A leucine on a strand of the target, an HNH endonuclease from Alphaproteobacteria (possibly a single domain of it), lay at the heart of this binding site. The starting design, a 68-residue minibinder, surrounded its side chain with nonpolar groups and hydrogen-bonded to its backbone.

Target sequence: MPGHDPALQKHHLLPCQLLSRSCFAAMFETLDARRIGFNDFRRNGLLLPAREEAAQRLALPLHRGPHRTYNQMVIQRVGEIERGWSRLAARSPGLAAETALMRLALLQRALRRRLLDHRRPLRLNRSDRLGKEVDFSELDAMADSLWRATAP

Starting binder: MSERDWQFARAFARLYNALIERGEAPKTLKEFFKRNAEKFLPYFKDREELLRKGEALADWLDEHPMQN

This is the structural model for those sequences.
């Protein structure tokens, strides 16, 4: 029902707050936010409940706006990606950009898999240890592989 | 919302999110609902109710931007 508090809404995996942070600006200008797909629902979104009752009935996390703990965890992981990008960007700008894009896509996959695990629903409005609740193993393995490939 | 309405919303969200995870989701919720409408028929008294309520939900979601 339009104008009411609907049962479902579309949510960002990588919050748009990332685009306004100055520490990420050089990387995101280089990558082009459209290549990341911030506004592409299929790449950076999922359907989540908008109300407490809906979250309970749907067995999905409640997401009714930005959550500081979730956003901070994502910012920390993007910070790791940005550090890798900035270390490589001067020497191998193409490799740095493609590496960063791939790590961002893996981060989106890791976040989606955890948020959609309806057997273990997250409560994003609580102060949780979200870094331990999300499996970043694919992202971390990719970073290790890429660093080995780019070493002298 | 009735119990059937909640059951429909749950099935709708679970199916669409599963398709996104598999890389098989259509670009719009309208197309998603069109392709899968018959799967949701048990939650409604007839096809008219299904199309009216299901198309309304899909259209509303397509018309509203991502939040956060």
């Amino acid at each position: 029902m339009p104008g009411h508090d609907p049962a479902l809404q579309k949510h960002h995996l990588l919050p748009c707050q990332l685009l306004s942070r100055s520490c990420f600006a050089a990387m995101f200008e280089t990558l082009d936010a459209r290549r990341i797909g911030f506004n592409d629902f299929r790449r950076n979104g999922l359907l989540l409940p908008a109300r407490e009752e809906a979250a309970q009935r749907l067995a999905l996390p409640l997401h009714r706006g930005p959550h500081r703990t979730y956003n901070q965890m994502v910012i920390q992981r993007v910070g790791e990606i940005e550090r890798g990008w900035s270390r490589l960007a001067a020497r191998s700008p193409g490799l740095a950009a493609e590496t960063a894009l791939m790590r961002l896509a893996l981060l989106q996959r890791a976040l989606r898999r955890r948020l959609l695990d309806h057997r273990r629903p997250l409560r994003l409005n609580r102060s949780d240890r979200l870094g331990k609740e999300v499996d970043f193993s694919e992202l971390d393995a990719m970073a290790d592989s890429l660093w080995r490939a780019t070493a002298p | 919302m009735s119990e059937r309405d909640w059951q429909f919303a749950r099935a709708f969200a679970r199916l669409y999110n599963a398709l996104i995870e598999r890389g098989e989701a259509p670009k719009t919720l309208k197309e998603f609902f069109k392709r899968n409408a018959e799967k949701f028929l048990p939650y409604f008294k007839d096809r008219e109710e299904l199309l009216r309520k299901g198309e309304a939900l899909a259209d509303w979601l397509d018309e509203h931007p991502m939040q956060n």

That leucine was target L47. The binder's first helix ran across it, reaching target R57 at one end and R112 at the other, while the third helix and C-terminal tail met the target strand from L8 to H12. All structures and effects on binding described here were computed, and none was tested by experiment. Each design was made from, and compared with, the best one so far, called the incumbent.

## Design 1: M66L

The prediction for M66L was a setback. In the binder's tail, methionine had lain against target K10, H12, N39 and F41, whereas leucine reached only K10. The tail also lost hydrogen bonds to target K10, though it gained one to H12. The shorter, branched side chain probably could not follow methionine's path, and M66 was kept.

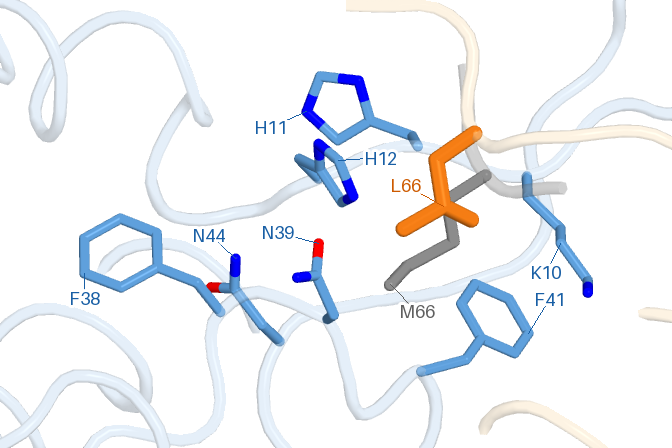
M66L near target K10, H12, N39 and F41, with the old side chain gray, the new one orange and target residues blue. In every panel, a dashed line is a polar contact in that particular model; a bond that most other predictions lack is treated as absent in the text.

## Design 2: A9V

In the A9V variant, predicted recognition of the target was better. Alanine on the first helix had only grazed target L8 and L58, but valine rested against both, plausibly filling a nonpolar gap with its extra methyl groups. The edit was carried forward.

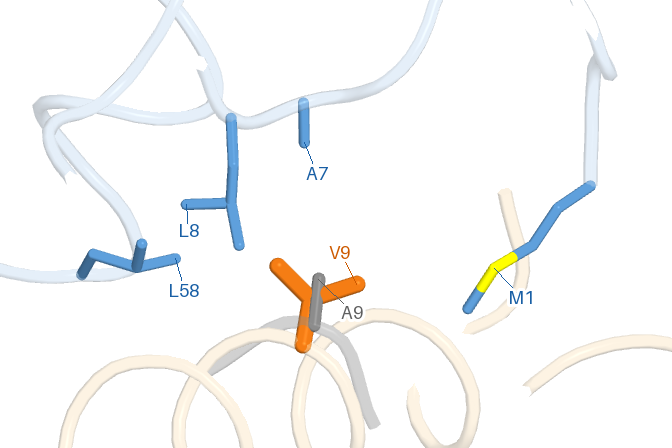
A9V beside target A7, L8 and L58.

## Design 3: I20L

Under I20L, computed affinity went up. Late in the first helix, leucine retained contact with target R42 and R112 and exchanged F41 for L46. Since the two side chains are isomers, the gain may have come from shape or from leucine's greater preference for helices. This design became the incumbent.

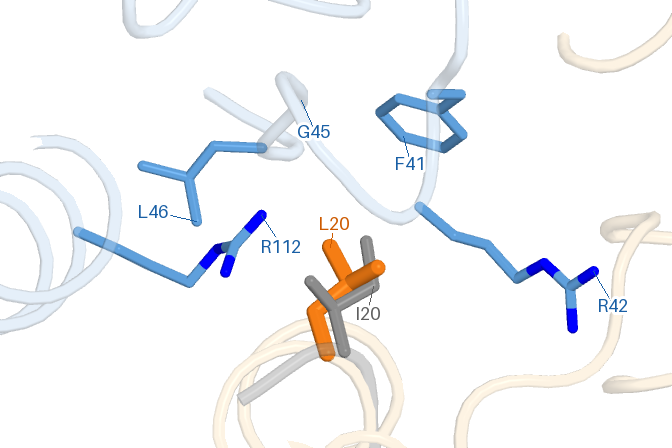
I20L among target F41, R42, L46 and R112.

## Design 4: D62W

With D62W, interaction with the target was predicted to be disfavoured. Both side chains on the third helix merely brushed target K10, and contacts gained by binder L61 and Q67 did not explain the decline. Leaving a large aromatic ring without a partner may have been costly. D62 stayed.

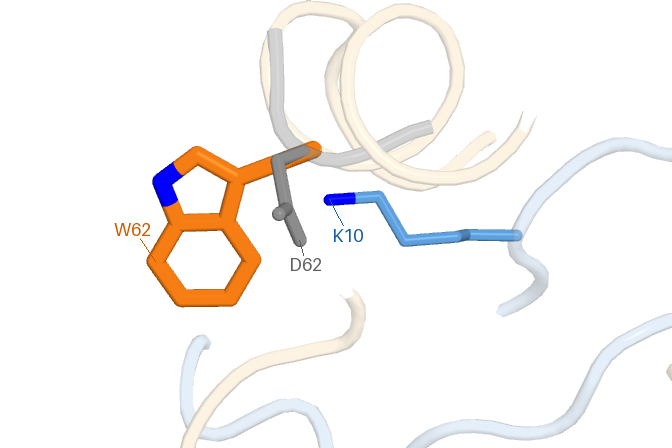
D62W next to target K10.

## Design 5: K34E

K34E amounted to a neutral change in modelled binding. Neither residue on the second helix made lasting contact with the target, which probably explained why reversing the charge mattered so little. The incumbent kept K34.

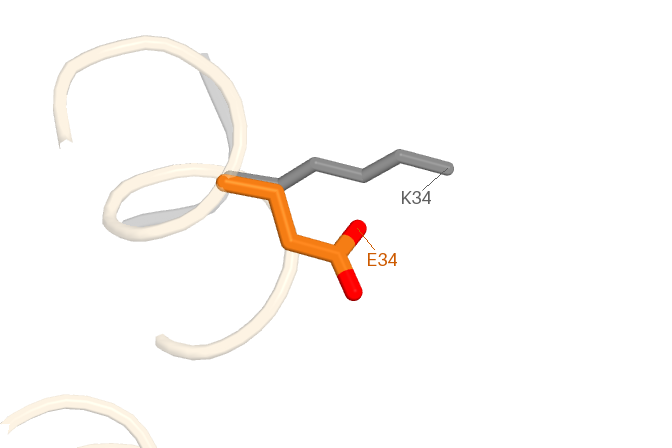
K34E, with no target residue near enough to be drawn.

## Design 6: L51M/W60Y/H64Q

In the L51M/W60Y/H64Q variant, recognition was computed to be better. On the third helix, tyrosine lay against target P2 as well as the P6 that tryptophan had touched; aromatic faces often pair well with proline rings. Binder Q64 made a backbone hydrogen bond to target K10, which H64 had scarcely reached in the incumbent, and the tail added backbone bonds to target H12 and C16. Position 51 stayed out of the interface. No single edit could be credited, and all three were carried forward.

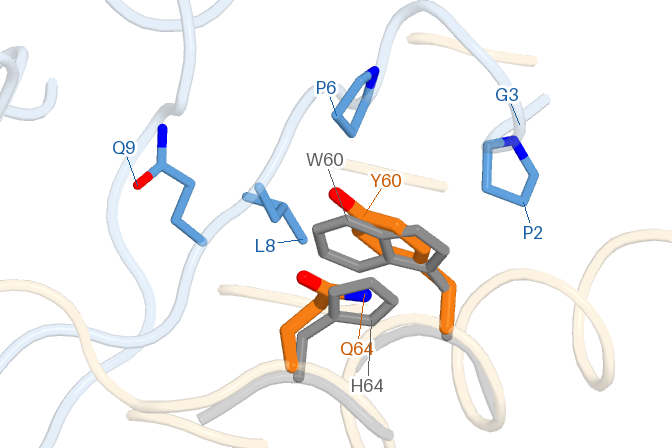
W60Y/H64Q near target P2, P6, L8 and Q9.

## Design 7: F8Y/M66Q/Q67S

Under F8Y/M66Q/Q67S, predicted affinity went down. Of methionine's target partners, Q66 retained only H12. Binder S67 hydrogen-bonded to target K10 and H63, but Q67's backbone pairing with target K10 and H12 was gone. Position 8 had no stable contact before or after, so the tail was the likelier cause, although the edits were not separated. None was kept.

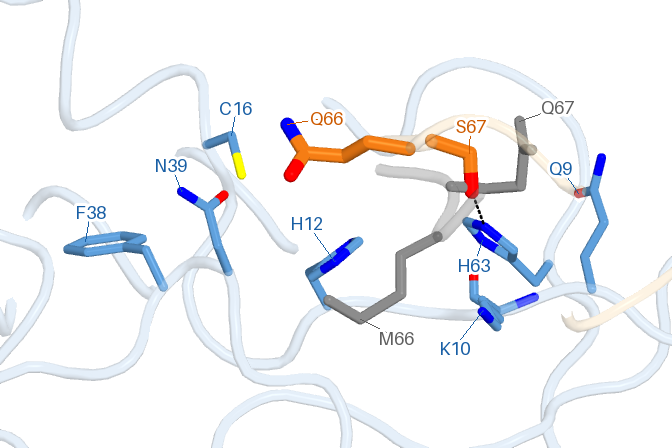
M66Q/Q67S beside target K10, H12, N39 and H63.

## Design 8: D5Y

The modelled interaction was disfavoured under D5Y. Aspartate, early in the first helix, had touched target M1, while tyrosine found no steady partner, and binder Y60 left target P2. The ring may have been too bulky for this edge of the site. The incumbent stood.

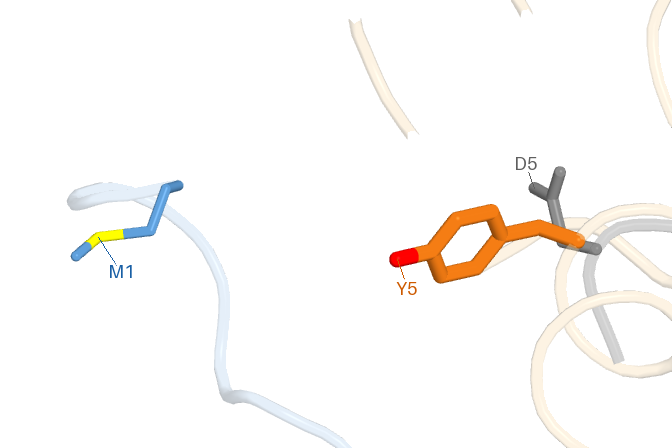
D5Y near target M1.

## Design 9: V9I

For V9I, the predicted change was neutral. Isoleucine held on to target L8 and traded L58 for A7, apparently shifting the packing without improving it. Binder Y60 again lost target P2, suggesting that this loss alone need not be costly. V9 remained.

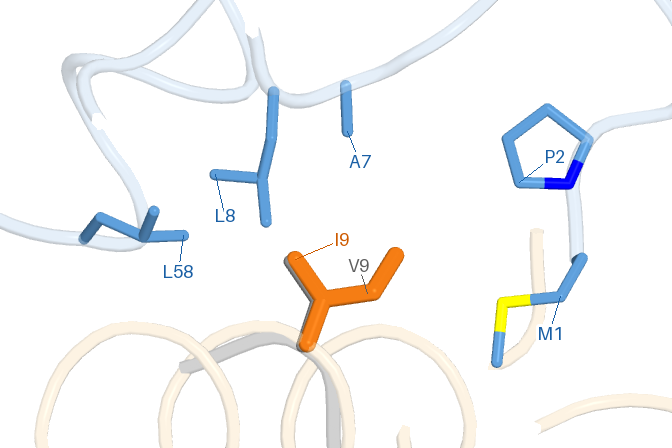
V9I among target A7, L8 and L58.

## Design 10: L61A

In the L61A variant, predicted recognition was far poorer. Alanine preserved the third helix's backbone hydrogen bond to target K10 but could not reach target L8 or L47. The truncation probably left a hollow at the nonpolar centre of the interface, and L61 was retained.

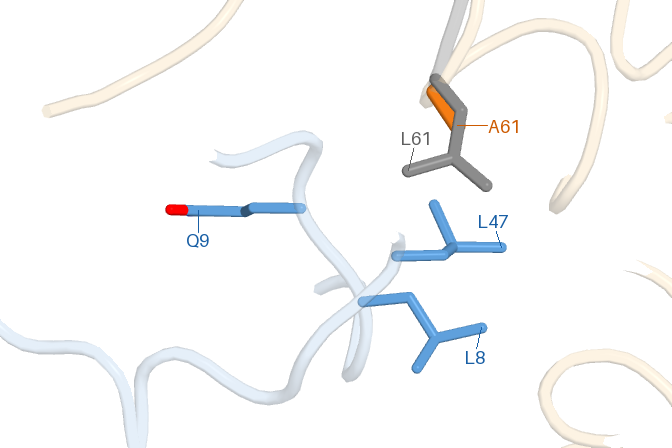
L61A facing target L8, Q9 and L47.

## Design 11: W6Q

Under W6Q, computed affinity fell sharply. The first helix's tryptophan had spread across target A7, R51, E53, A54 and R57, whereas glutamine engaged only R57. Its new hydrogen bond there seemed a poor substitute for the broad surface of the indole ring. W6 stayed.

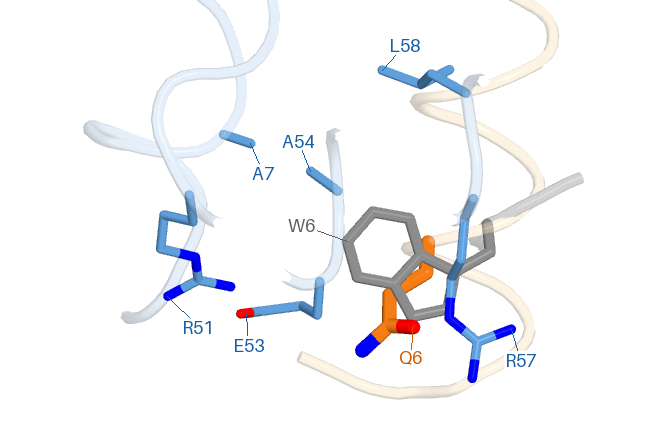
W6Q beside target A7, R51, E53, A54 and R57.

## Design 12: R14M/A25L/N68H

With R14M/A25L/N68H, the interaction was expected to be strongly disfavoured. On the first helix, M14 lost arginine's contact with target H118. In the following loop, L25 still touched target R42 but lacked the backbone hydrogen bond to it. At the C-terminus, H68 gave up asparagine's hydrogen bonds to target H12, C16 and H63. Any of these losses could have contributed, and all three edits were dropped.

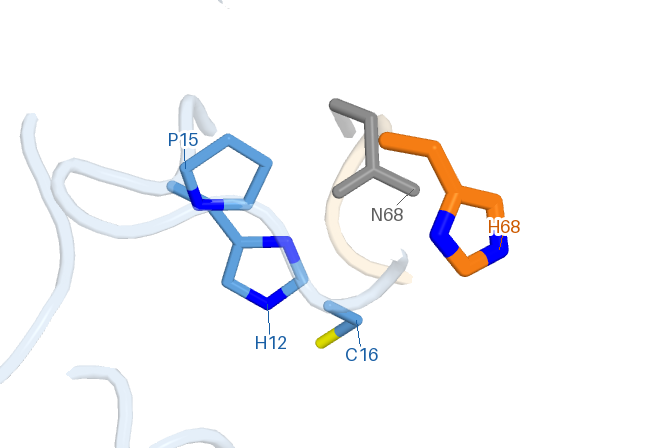
N68H near target H12, P15 and C16.

## Design 13: L20E

L20E was a setback for predicted binding. Glutamate stayed against target R42 and formed a salt bridge with R112, but lost L46. An ion pair must repay the cost of stripping water from its charges, and this one apparently did not make up for leucine's nonpolar packing. L20 was kept.

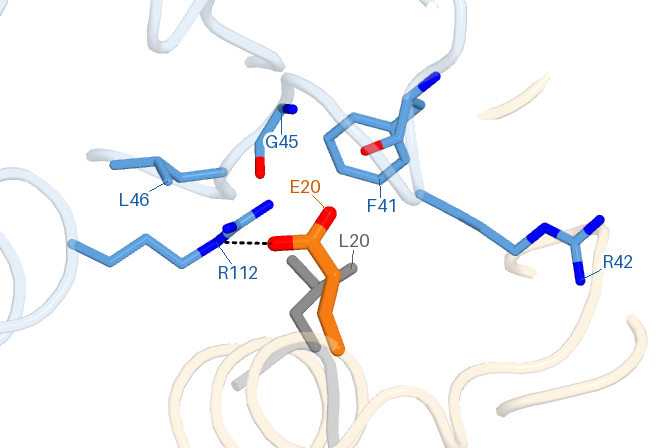
L20E among target R42, L46 and R112.

## Design 14: D5T/F8W/L57F

In the D5T/F8W/L57F variant, modelled recognition was poorer. On the third helix, F57 settled against target P6 and L8, where leucine had made only glancing contact with the target. However, binder L61 lost target L47, T5 lost target M1, and W8 found no partner. The larger ring at 57 may have disturbed L61, but its effect was not isolated. The incumbent was unchanged.

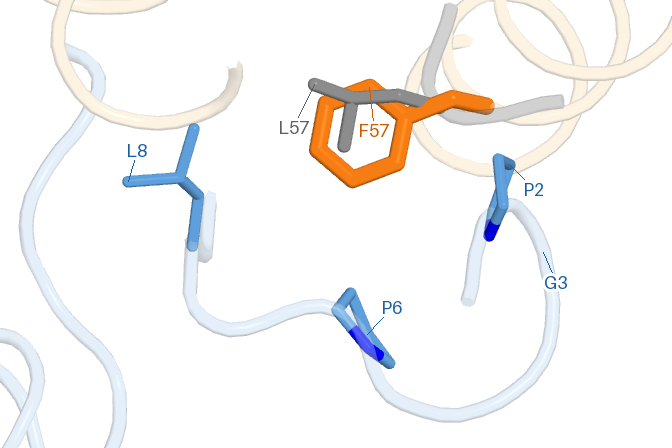
L57F beside target P2, P6 and L8.

## Design 15: A13L

Under A13L, predicted affinity held steady. From the middle of the first helix, leucine reached target L47 and L58 in addition to L8. Other contacts appeared too, but binder W6 lost target A7 and R51, and V9 lost target L8. Gains and losses may have cancelled, and A13 remained.

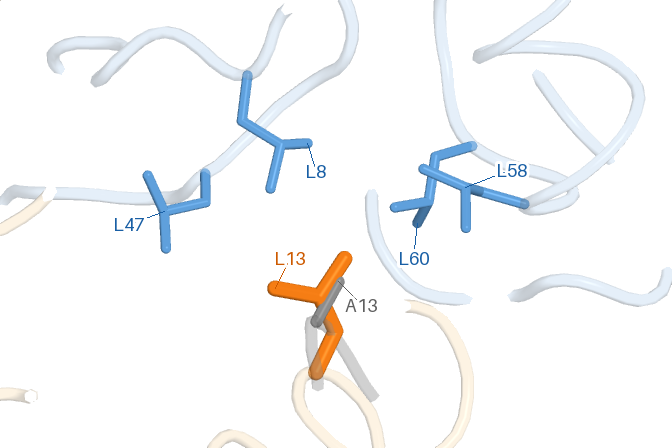
A13L facing target L8, L47 and L58.

## Design 16: D5N

The computed interaction was essentially unaffected by D5N. Asparagine only skimmed target M1, so neither that contact nor aspartate's charge appeared essential. Set beside D5Y, this suggested that size mattered more here. The edit was not adopted.

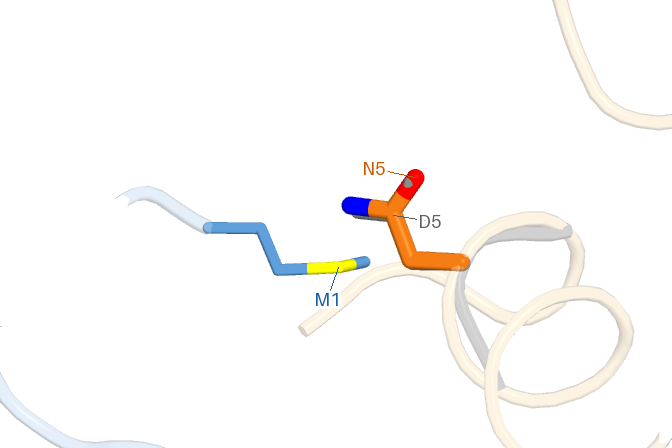
D5N next to target M1.

## Design 17: N17L/L61H/D62E

The prediction for N17L/L61H/D62E was a large setback. The variant could not be placed reliably on the target, so its contacts were unknown. In the incumbent, N17 on the first helix had hydrogen-bonded to the backbone of target L47, which a leucine side chain cannot do, and L61 had covered target L8 and L47, an unpromising spot for polar histidine. Either change might have contributed, and D62E could not be excluded. None was kept.

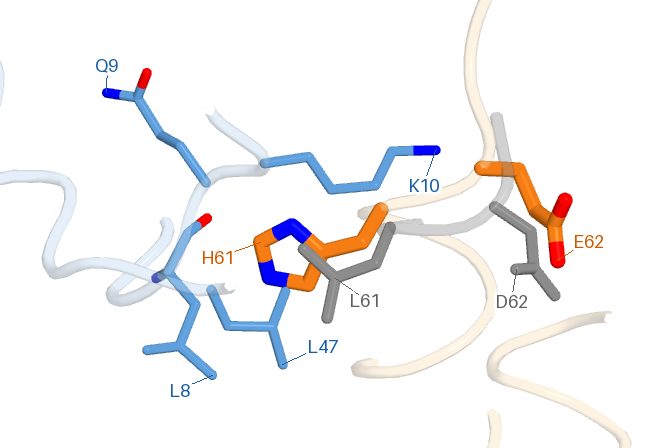
L61H/D62E near target L8, K10 and L47, with the variant laid onto the incumbent's pose.

## The final design

The best design overall was design 6, carrying A9V/I20L/L51M/W60Y/H64Q. Its predicted binding was far better than that of the start, and its interface was modelled with confidence.

Final binder: MSERDWQFVRAFARLYNALLERGEAPKTLKEFFKRNAEKFLPYFKDREELMRKGEALADYLDEQPMQN

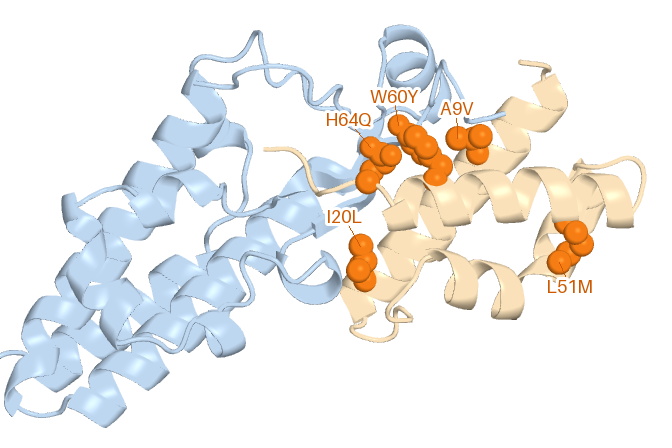
The final complex, with the target pale blue, the binder pale orange and side chains that differ from the start as orange spheres.

## What the target wanted

The predictions favoured well-fitted nonpolar side chains against the target's leucines: binder L61 on L8 and L47, valine or isoleucine at binder position 9 on L8, and binder L20 on L46. They also favoured a broad tryptophan at position 6 against the target helix bearing E53 and R57, and a flexible methionine at 66 in a tail hydrogen-bonded along target K10 and H12. Binder Y60 and Q64 were supported only as a group with M51, and the evidence for keeping N17, A25 and N68 likewise came from combined edits.

The models argued most clearly against shrinking binder W6 or L61. They also disfavoured leucine at 66, glutamate at 20 despite its salt bridge, and large rings at the peripheral positions 5 and 62. Extra bulk at 13 was tolerated but brought no predicted gain.